Mutations in a minibinder against the UmuC domain of Streptococcus suis DNA polymerase IV

The site on the UmuC domain of Streptococcus suis DNA polymerase IV posed a problem of mixed chemistry. Aromatic and aliphatic side chains lay beside lysines on a helical surface, next to a loop with accessible backbone groups. A binder had to cover the nonpolar patches without leaving charges or hydrogen-bonding groups buried and unpaired. All structures and binding outcomes described here came from computational prediction, and none was measured.

Target sequence: IIHVDMDAFFAAIEVRDSPALKGKPVIIGADPRLSGGRGVVSTCNYEARAFGIHSAMSSKEAYERCPQAIFISGNYEKYQEVGRQVREIFHRYTDLVEPMSIDEAYLDVTENKLGISSAVKIAKLIQYDIWNELHLTASAGVSYNKFLAKIASDMEKPHGLTLILPEDAVGILASLPVEKFHGVG

Starting binder sequence: SRRRRLAELRSFLATFESVRRDARRKLRRLRRRGIDSDRNPDTRLYRQVVASMERRIAIVERNLRQ

Co-folded model of the target and the binder:
């Protein structure tokens, strides 16, 4: 099983499409200065995360932590289209694609379209295709089940690839912070 | 950073070379069995895999030279 999770998906798309945003903290969500302090962070890029900003945080709190952050109202239709392009890449390798959200999926590549026996190699090929064709990055986790693959994908972000073998699983699970067990990363 | 990007490109390159090597080995096994035609679906697949990896290798090698 491969778990693929796009890196800061909505914010990454906006930065890709507007080069002036490169290197700047970007937040997808309503600007609290214009919304009367209402709204929540949908997602933000890694520059914004350095200020302690995260998804589901109020936009007001995010502004207080980083007044220089650039707020962008989301364009869900654009993000859905990019998500569709990502899934087209997955389908080059397998038909066994289980989308979990717009920005993440599980792939079963045991029987794959390229005859490649290594799921790690397929995950690396997918990461390359996303980077080269869409100019975005994704993190991937490889394991024997979905739970461990999800855990693995969160261990090296952004643009990481992690394999968890069954013999390593107990030690890795015992060393994880509690927030990783909630499946939110 | 530039150092991290170069490491990522080298990691991609190593994977592409490994996949190409494995596909070439499979083609050699088919040839030893007398199978060496695009009419055979495995021969066609592995030839396509080799060609795809060669295109990816060329792109990554060009990026590494920059």
């Amino acid at each position: 099983i491969i778990h693929v999770d796009m890196d800061a998906f909505f914010a990454a798309i906006e930065v890709r499409d507007s080069p002036a945003l490169k290197g700047k903290p970007v937040i997808i969500g309503a600007d609290p200065r214009l919304s009367g302090g209402r709204g929540v962070v949908s997602t933000c890029n890694y520059e914004a995360r350095a200020f302690g900003i995260h998804s589901a945080m109020s936009s007001k709190e995010a502004y207080e932590r980083c007044p220089q952050a650039i707020f962008i109202s989301g364009n869900y239709e654009k993000y859905q289209e990019v998500g569709r392009q990502v899934r087209e890449i997955f389908h080059r390798y397998t038909d066994l694609v289980e989308p979990m959200s717009i920005d993440e999926a599980y792939l079963d590549v045991t029987e794959n379209k390229l005859g490649i026996s290594s799921a790690v190699k397929i995950a690396k090929l997918i990461q390359y295709d996303i980077w080269n064709e869409l100019h975005l990055t994704a993190s991937a986790g490889v394991s024997y089940n979905k739970f461990l693959a999800k855990i693995a994908s969160d261990m090296e972000k952004p643009h990481g690839l992690t394999l968890i073998l069954p013999e390593d699983a107990v030690g890795i699970l015992a060393s994880l912070p509690v927030e990783k067990f909630h499946g939110v990363g | 950073s530039r150092r991290r990007r170069l490491a990522e490109l080298r990691s991609f390159l190593a994977t592409f070379e490994s996949v190409r090597r494995d596909a070439r080995r499979k083609l050699r096994r088919l040839r030893r069995r007398g199978i060496d035609s695009d009419r055979n679906p495995d021969t066609r697949l592995y030839r396509q895999v080799v060609a795809s990896m060669e295109r990816r290798i060329a792109i990554v090698e060009r990026n590494l030279r920059q």

The 66-residue minibinder met the target with two helices. Both lay across the target's helical residues from Lys121 to Trp131 and reached the loop around Leu114 to Ile116, while the first also contacted His159. Mutations were always in the binder, and every residue numbered above 66 belongs to the target. Each round was compared with the template, meaning the best design up to that point.

Round 1. Thr15Leu replaced a threonine in the first helix that rested against the target's Lys121 and Lys124. The mutation was predicted to be harmful and was not kept. Leucine held both contacts and reached Leu125, but the binder's Phe12 lost touch with Gln127 and His159, and its Val19 with Lys121. The larger side chain probably shifted the helix, gaining locally at its neighbors' expense.

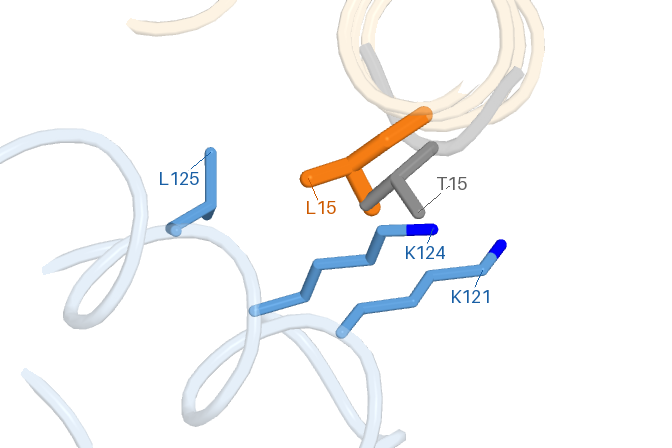
Thr15Leu beside the target's Lys121, Lys124 and Leu125, with the old side chain in gray, the new one in orange and target residues in blue. In every panel, a dashed line is a polar contact in that particular model; the discussion ignores those that don't recur across predictions.

Round 2. Ser11Ala + Phe16Glu changed a serine that hydrogen-bonded to the target's Lys124 and a phenylalanine that lay against Leu125 and Tyr128. The calculation strongly disfavored the pair, and it was discarded. The variant could not be placed reliably on the target. A carboxylate would be costly to bury on that nonpolar patch, and alanine cannot make the serine's hydrogen bond, so either change could have contributed.

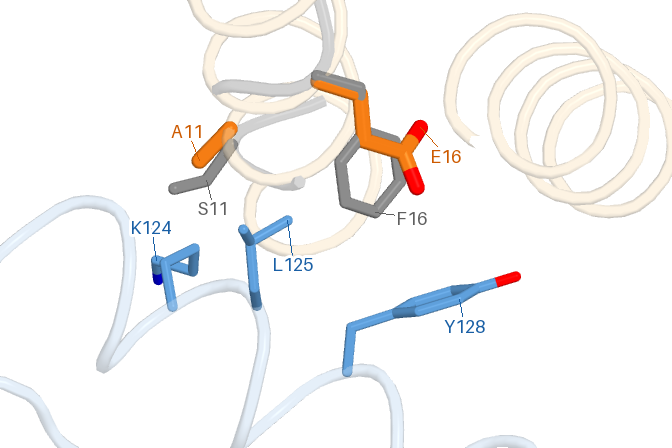
Ser11Ala + Phe16Glu, laid onto the template's pose, with the target's Lys124, Leu125 and Tyr128.

Round 3. Val19Ile added a methyl group to a side chain that touched the target's Ile116 and Lys121. It was predicted to be harmless but no improvement, so valine stayed. Isoleucine kept those contacts and extended to Leu125, which the binder's Arg56 now also touched. The position appeared to have room for a slightly larger branched residue without rewarding it.

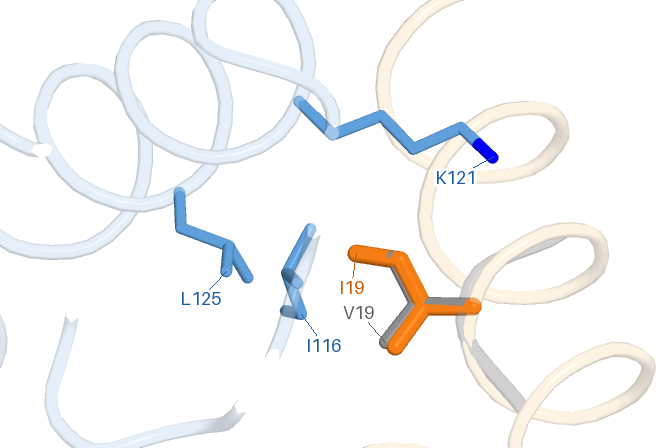
Val19Ile with the target's Ile116, Lys121 and Leu125.

Round 4. Asp22Tyr + Leu45Thr altered an aspartate that formed a salt bridge with the target's Lys121 and a second-helix leucine that contacted Leu114. This variant was a far poorer predicted binder and was set aside. Tyrosine lay against Ile116 and hydrogen-bonded to the backbone of Gly115, while the binder's Lys26 lost its own bond to that backbone. Threonine still touched Leu114. The missing salt bridge was a plausible cause, although threonine's smaller size and weaker preference for helices may also have counted.

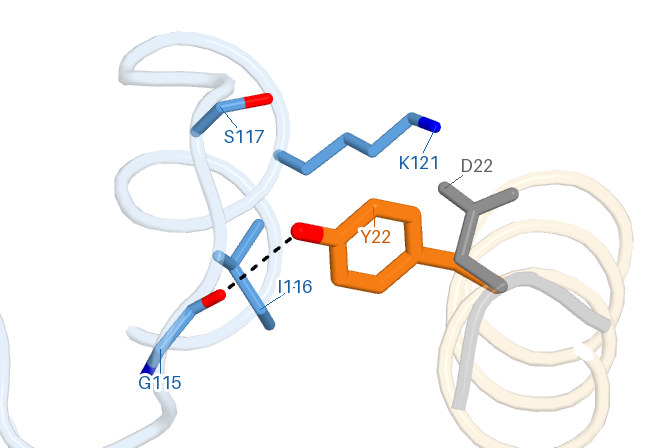
Asp22Tyr with the target's Gly115, Ile116, Ser117 and Lys121.

Round 5. Ser11Glu + Asp22Asn involved the binder's polar partners for two target lysines, the serine bonded to Lys124 and the aspartate paired with Lys121. The combination was computed to be highly unfavorable, and the template was unchanged. Glu11 formed a salt bridge with Lys124, whereas Asn22 only grazed Lys121. The two ion pairs did not seem interchangeable, which suggested either that the one at Lys121 mattered more or that glutamate fitted poorly at position 11.

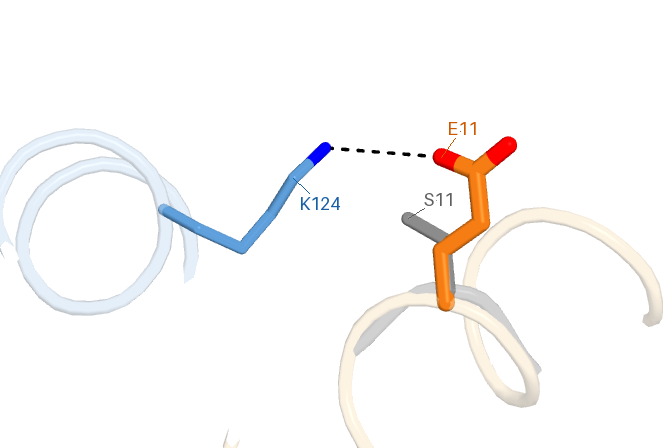
Ser11Glu with the target's Lys124.

Round 6. Lys26Ile + Leu45Gly targeted two residues facing the loop, where the lysine hydrogen-bonded to the backbone of Gly115 and the leucine covered Leu114. The pair was expected to hurt binding greatly and was dropped. Neither new residue kept a stable contact with the target. Glycine both removes a side chain and tends to destabilize a helix, making it a likely contributor, though it was not tested alone.

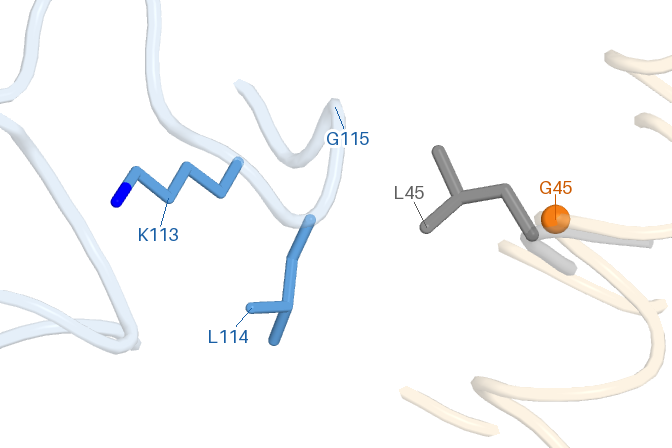
Leu45Gly with the target's Lys113, Leu114 and Gly115.

Round 7. Leu45Arg + Asn63Lys changed the leucine against the target's Leu114 and an asparagine that made only glancing contact with Trp131. The calculation favored this variant, which became the template. Arg45 maintained the contact with Leu114, and Lys63 settled against Trp131. The binder's Phe12 also gained contact with Trp131, while Lys26 lost its hydrogen bond to Gly115. Arginine and lysine have long aliphatic stems that can cover nonpolar surface while their charged tips stay solvated. This may have helped at either position, and the credit could not be divided.

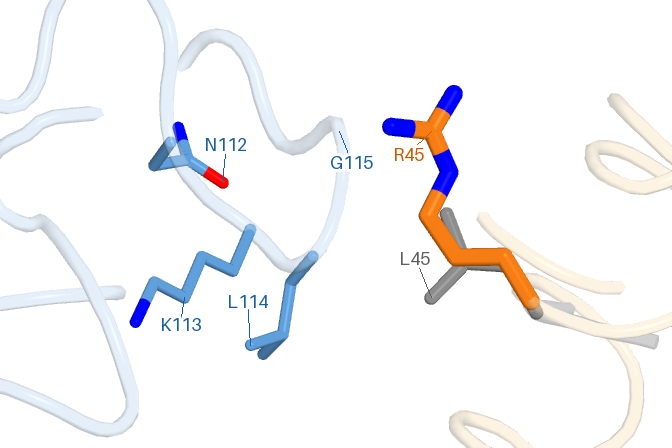
Leu45Arg with the target's Asn112, Lys113, Leu114 and Gly115.

Round 8. Glu8Ala + Phe12Leu replaced a glutamate hydrogen-bonded to the target's His159 and a phenylalanine nestled among Lys124, Gln127, Tyr128 and Trp131. Together the mutations were predicted to be very harmful, and neither was retained. The model found no dependable binding arrangement. Leucine probably could not fill the space of the aromatic ring, although shortening residue 8 may have added to the loss.

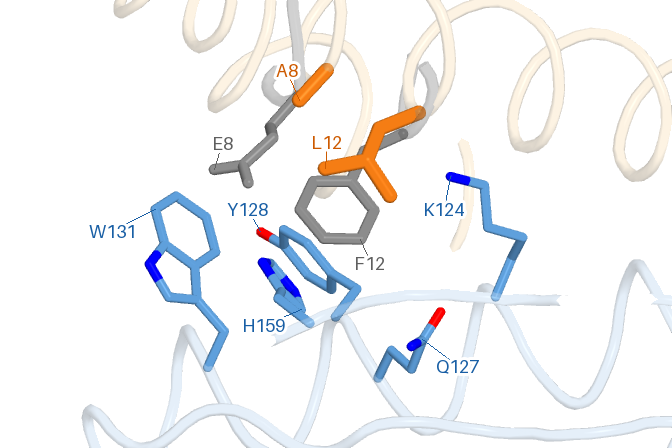
Glu8Ala + Phe12Leu with the target's Lys124, Gln127, Tyr128, Trp131 and His159.

Round 9. Asp22Glu lengthened by one methylene the acid that paired with the target's Lys121. The result was a better predicted binder and was adopted as the template. Glutamate preserved the salt bridge, lay against Ile116 and hydrogen-bonded to both the backbone and the side chain of Ser117. The gain belonged to this mutation alone, most likely because the extra reach let one carboxylate engage the lysine and the loop together.

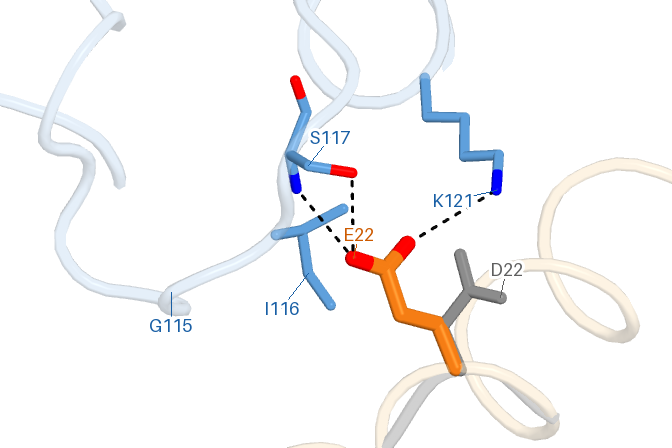
Asp22Glu with the target's Gly115, Ile116, Ser117 and Lys121.

Round 10. Glu22Gln + Tyr46Phe removed the charge from the glutamate that engaged Ile116, Ser117 and Lys121, and the hydroxyl from a tyrosine lying on the target's Gly115. The pair was computed to be unfavorable and was not carried forward. Glutamine kept the loop contacts but not the salt bridge, Phe46 remained on Gly115, and the binder's Ser18 came to rest against Lys121. The lost ion pair was the clearest change, suggesting that length at position 22 was not enough without charge, though a role for the hydroxyl was not excluded.

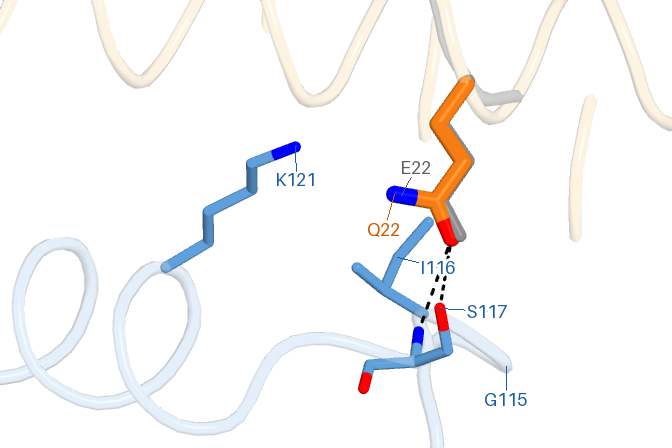
Glu22Gln with the target's Gly115, Ile116, Ser117 and Lys121.

Round 11. Val19Tyr + Glu22Tyr introduced aromatic rings in place of the valine touching the target's Ile116 and Lys121 and the glutamate linking Ser117 with Lys121. The variant was heavily disfavored by the calculation and was rejected. Its position on the target was left uncertain. Two bulky rings about a helical turn apart may have crowded the junction of the target's loop and helix, and the charge opposite Lys121 was again absent.

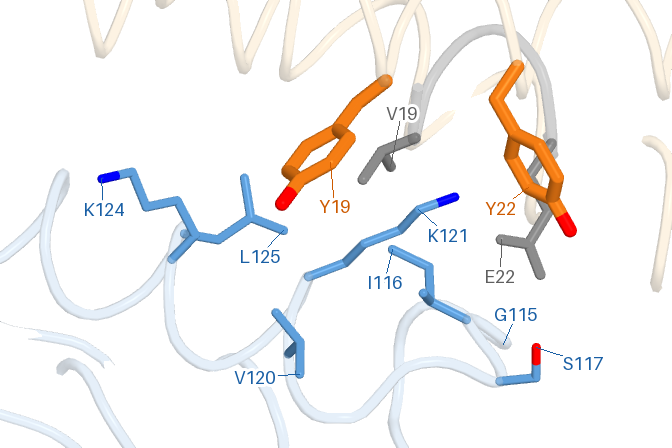
Val19Tyr + Glu22Tyr with the target's Gly115, Ile116, Ser117, Val120, Lys121, Lys124 and Leu125.

Round 12. Lys26Ser + Arg56Ser shortened two basic residues. The lysine by now only brushed the target's Gly115, while the arginine hydrogen-bonded to Tyr93, lay against Tyr128 and formed a salt bridge with Asp129. These mutations were expected to hurt considerably, and the template stood. Ser26 had no lasting target contact, and Ser56 retained only Tyr128. The arginine's polar interactions were gone, but the pairing left open whether this mattered, or whether two serines instead weakened the helices or covered too little surface.

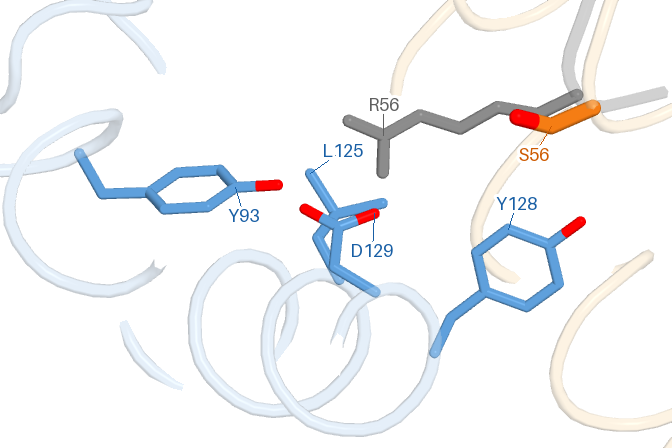
Arg56Ser with the target's Tyr93, Leu125, Tyr128 and Asp129.

Round 13. Glu22Asp + Tyr46Trp shortened the acid that contacted Ile116, Ser117 and Lys121 and enlarged the ring over the target's Gly115. A much poorer predicted binder resulted, and it was not kept. Aspartate held the salt bridge but no longer reached Ile116 or Ser117, while tryptophan still touched Gly115. Reversing round 9 probably accounted for part of the decline. The indole may have added to it, though its contacts did not show how.

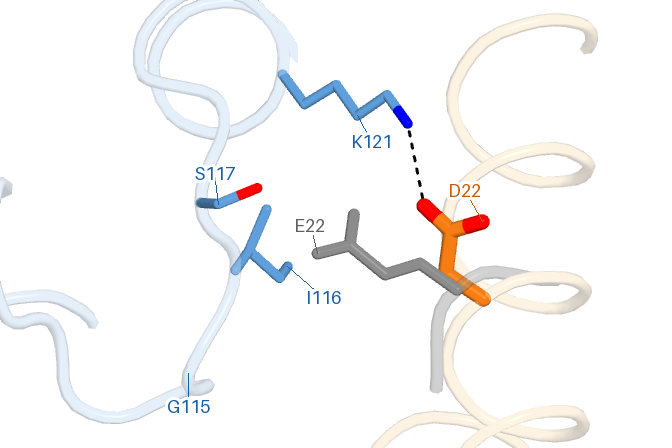
Glu22Asp with the target's Gly115, Ile116, Ser117 and Lys121.

Round 14. Phe16Met exchanged the ring against the target's Leu125 and Tyr128 for a flexible nonpolar chain. The calculation neither favored nor disfavored it, and phenylalanine was retained. Methionine touched only Tyr128, but the binder's Thr15 picked up Leu125 and Lys26 regained its hydrogen bond to the Gly115 backbone. These adjustments may have offset the loss. Taken with round 2, the result suggested that nonpolar character mattered more here than aromaticity.

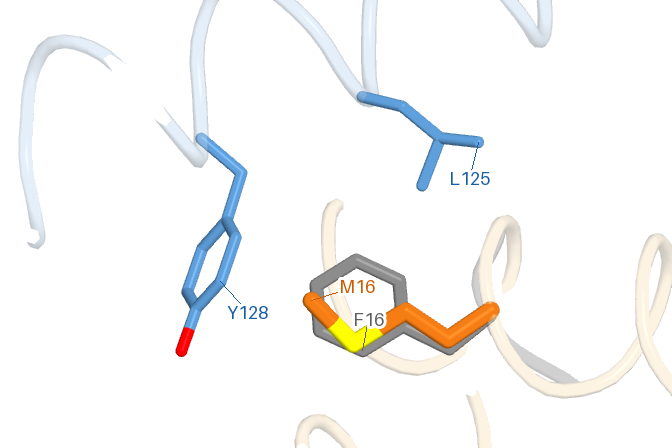
Phe16Met with the target's Leu125 and Tyr128.

Round 15. Glu8Met + Arg56Asn replaced the glutamate that touched and hydrogen-bonded to the target's His159, and the arginine that engaged Tyr93, Tyr128 and Asp129. The pair was predicted to be helpful and became the template. Met8 lay against both Trp131 and His159, Asn56 kept only Tyr128, and the binder's Thr15 gained Leu125. Methionine's flexible chain suits aromatic surfaces and was a plausible source of the gain, although it was never isolated. Asn56 gave up the same polar interactions as Ser56 in round 12, so those were apparently dispensable, at least alongside Met8.

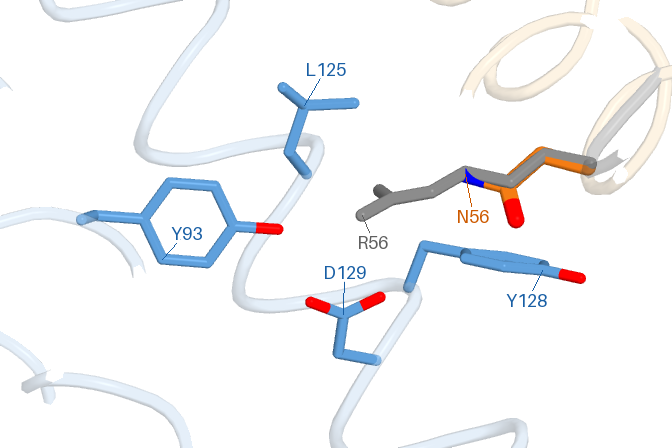
Arg56Asn with the target's Tyr93, Leu125, Tyr128 and Asp129.

The best design overall was the round 15 variant, which carried Glu8Met + Asp22Glu + Leu45Arg + Arg56Asn + Asn63Lys. It was a far better predicted binder than the starting design, and its interface was modelled with confidence.

Final binder sequence: SRRRRLAMLRSFLATFESVRREARRKLRRLRRRGIDSDRNPDTRRYRQVVASMERNIAIVERKLRQ

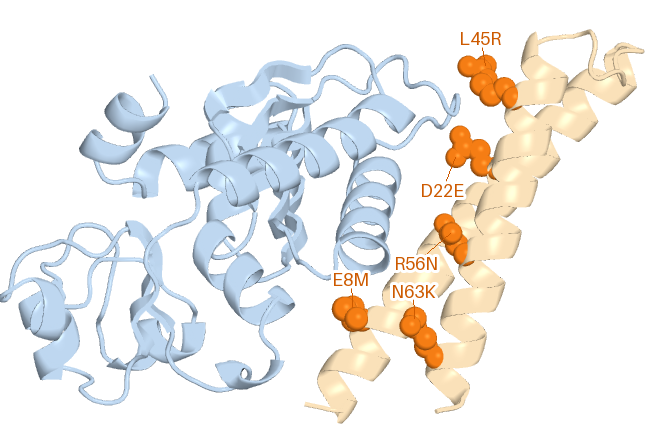
The whole final complex, with the target in pale blue, the binder in pale orange and the side chains that differ from the start as orange spheres.

For this target, the predictions favored broad nonpolar coverage of Leu125, Tyr128 and Trp131. The binder supplied it with an aromatic ring at position 12 and phenylalanine or methionine at 16, supported by Leu9, Met53 and Val60. Long, flexible side chains around Trp131, namely Met8 and Lys63, featured in improved designs, though each arrived with a second mutation. The best-supported polar preference was glutamate at 22, which had both the charge to pair with the target's Lys121 and the length to reach Ser117. Ser11 and Ser18 provided hydrogen bonds to the target's lysines. Compact residues suited the positions between, with threonine preferred to leucine at 15 and valine or isoleucine accepted at 19. At the loop, the favored designs placed a long side chain at 45 against Leu114 and tyrosine at 46 over Gly115.

The predictions argued against extra bulk at 15 and a shorter or uncharged residue at 22. On the weaker evidence of paired mutations, they also disfavored an acid at 11 or 16, leucine at 12, tyrosine at 19, small residues at 45, other rings at 46 and serines at 26 and 56. Added contacts did not by themselves improve predicted binding, and the favored final design did without the salt bridge to the target's Asp129.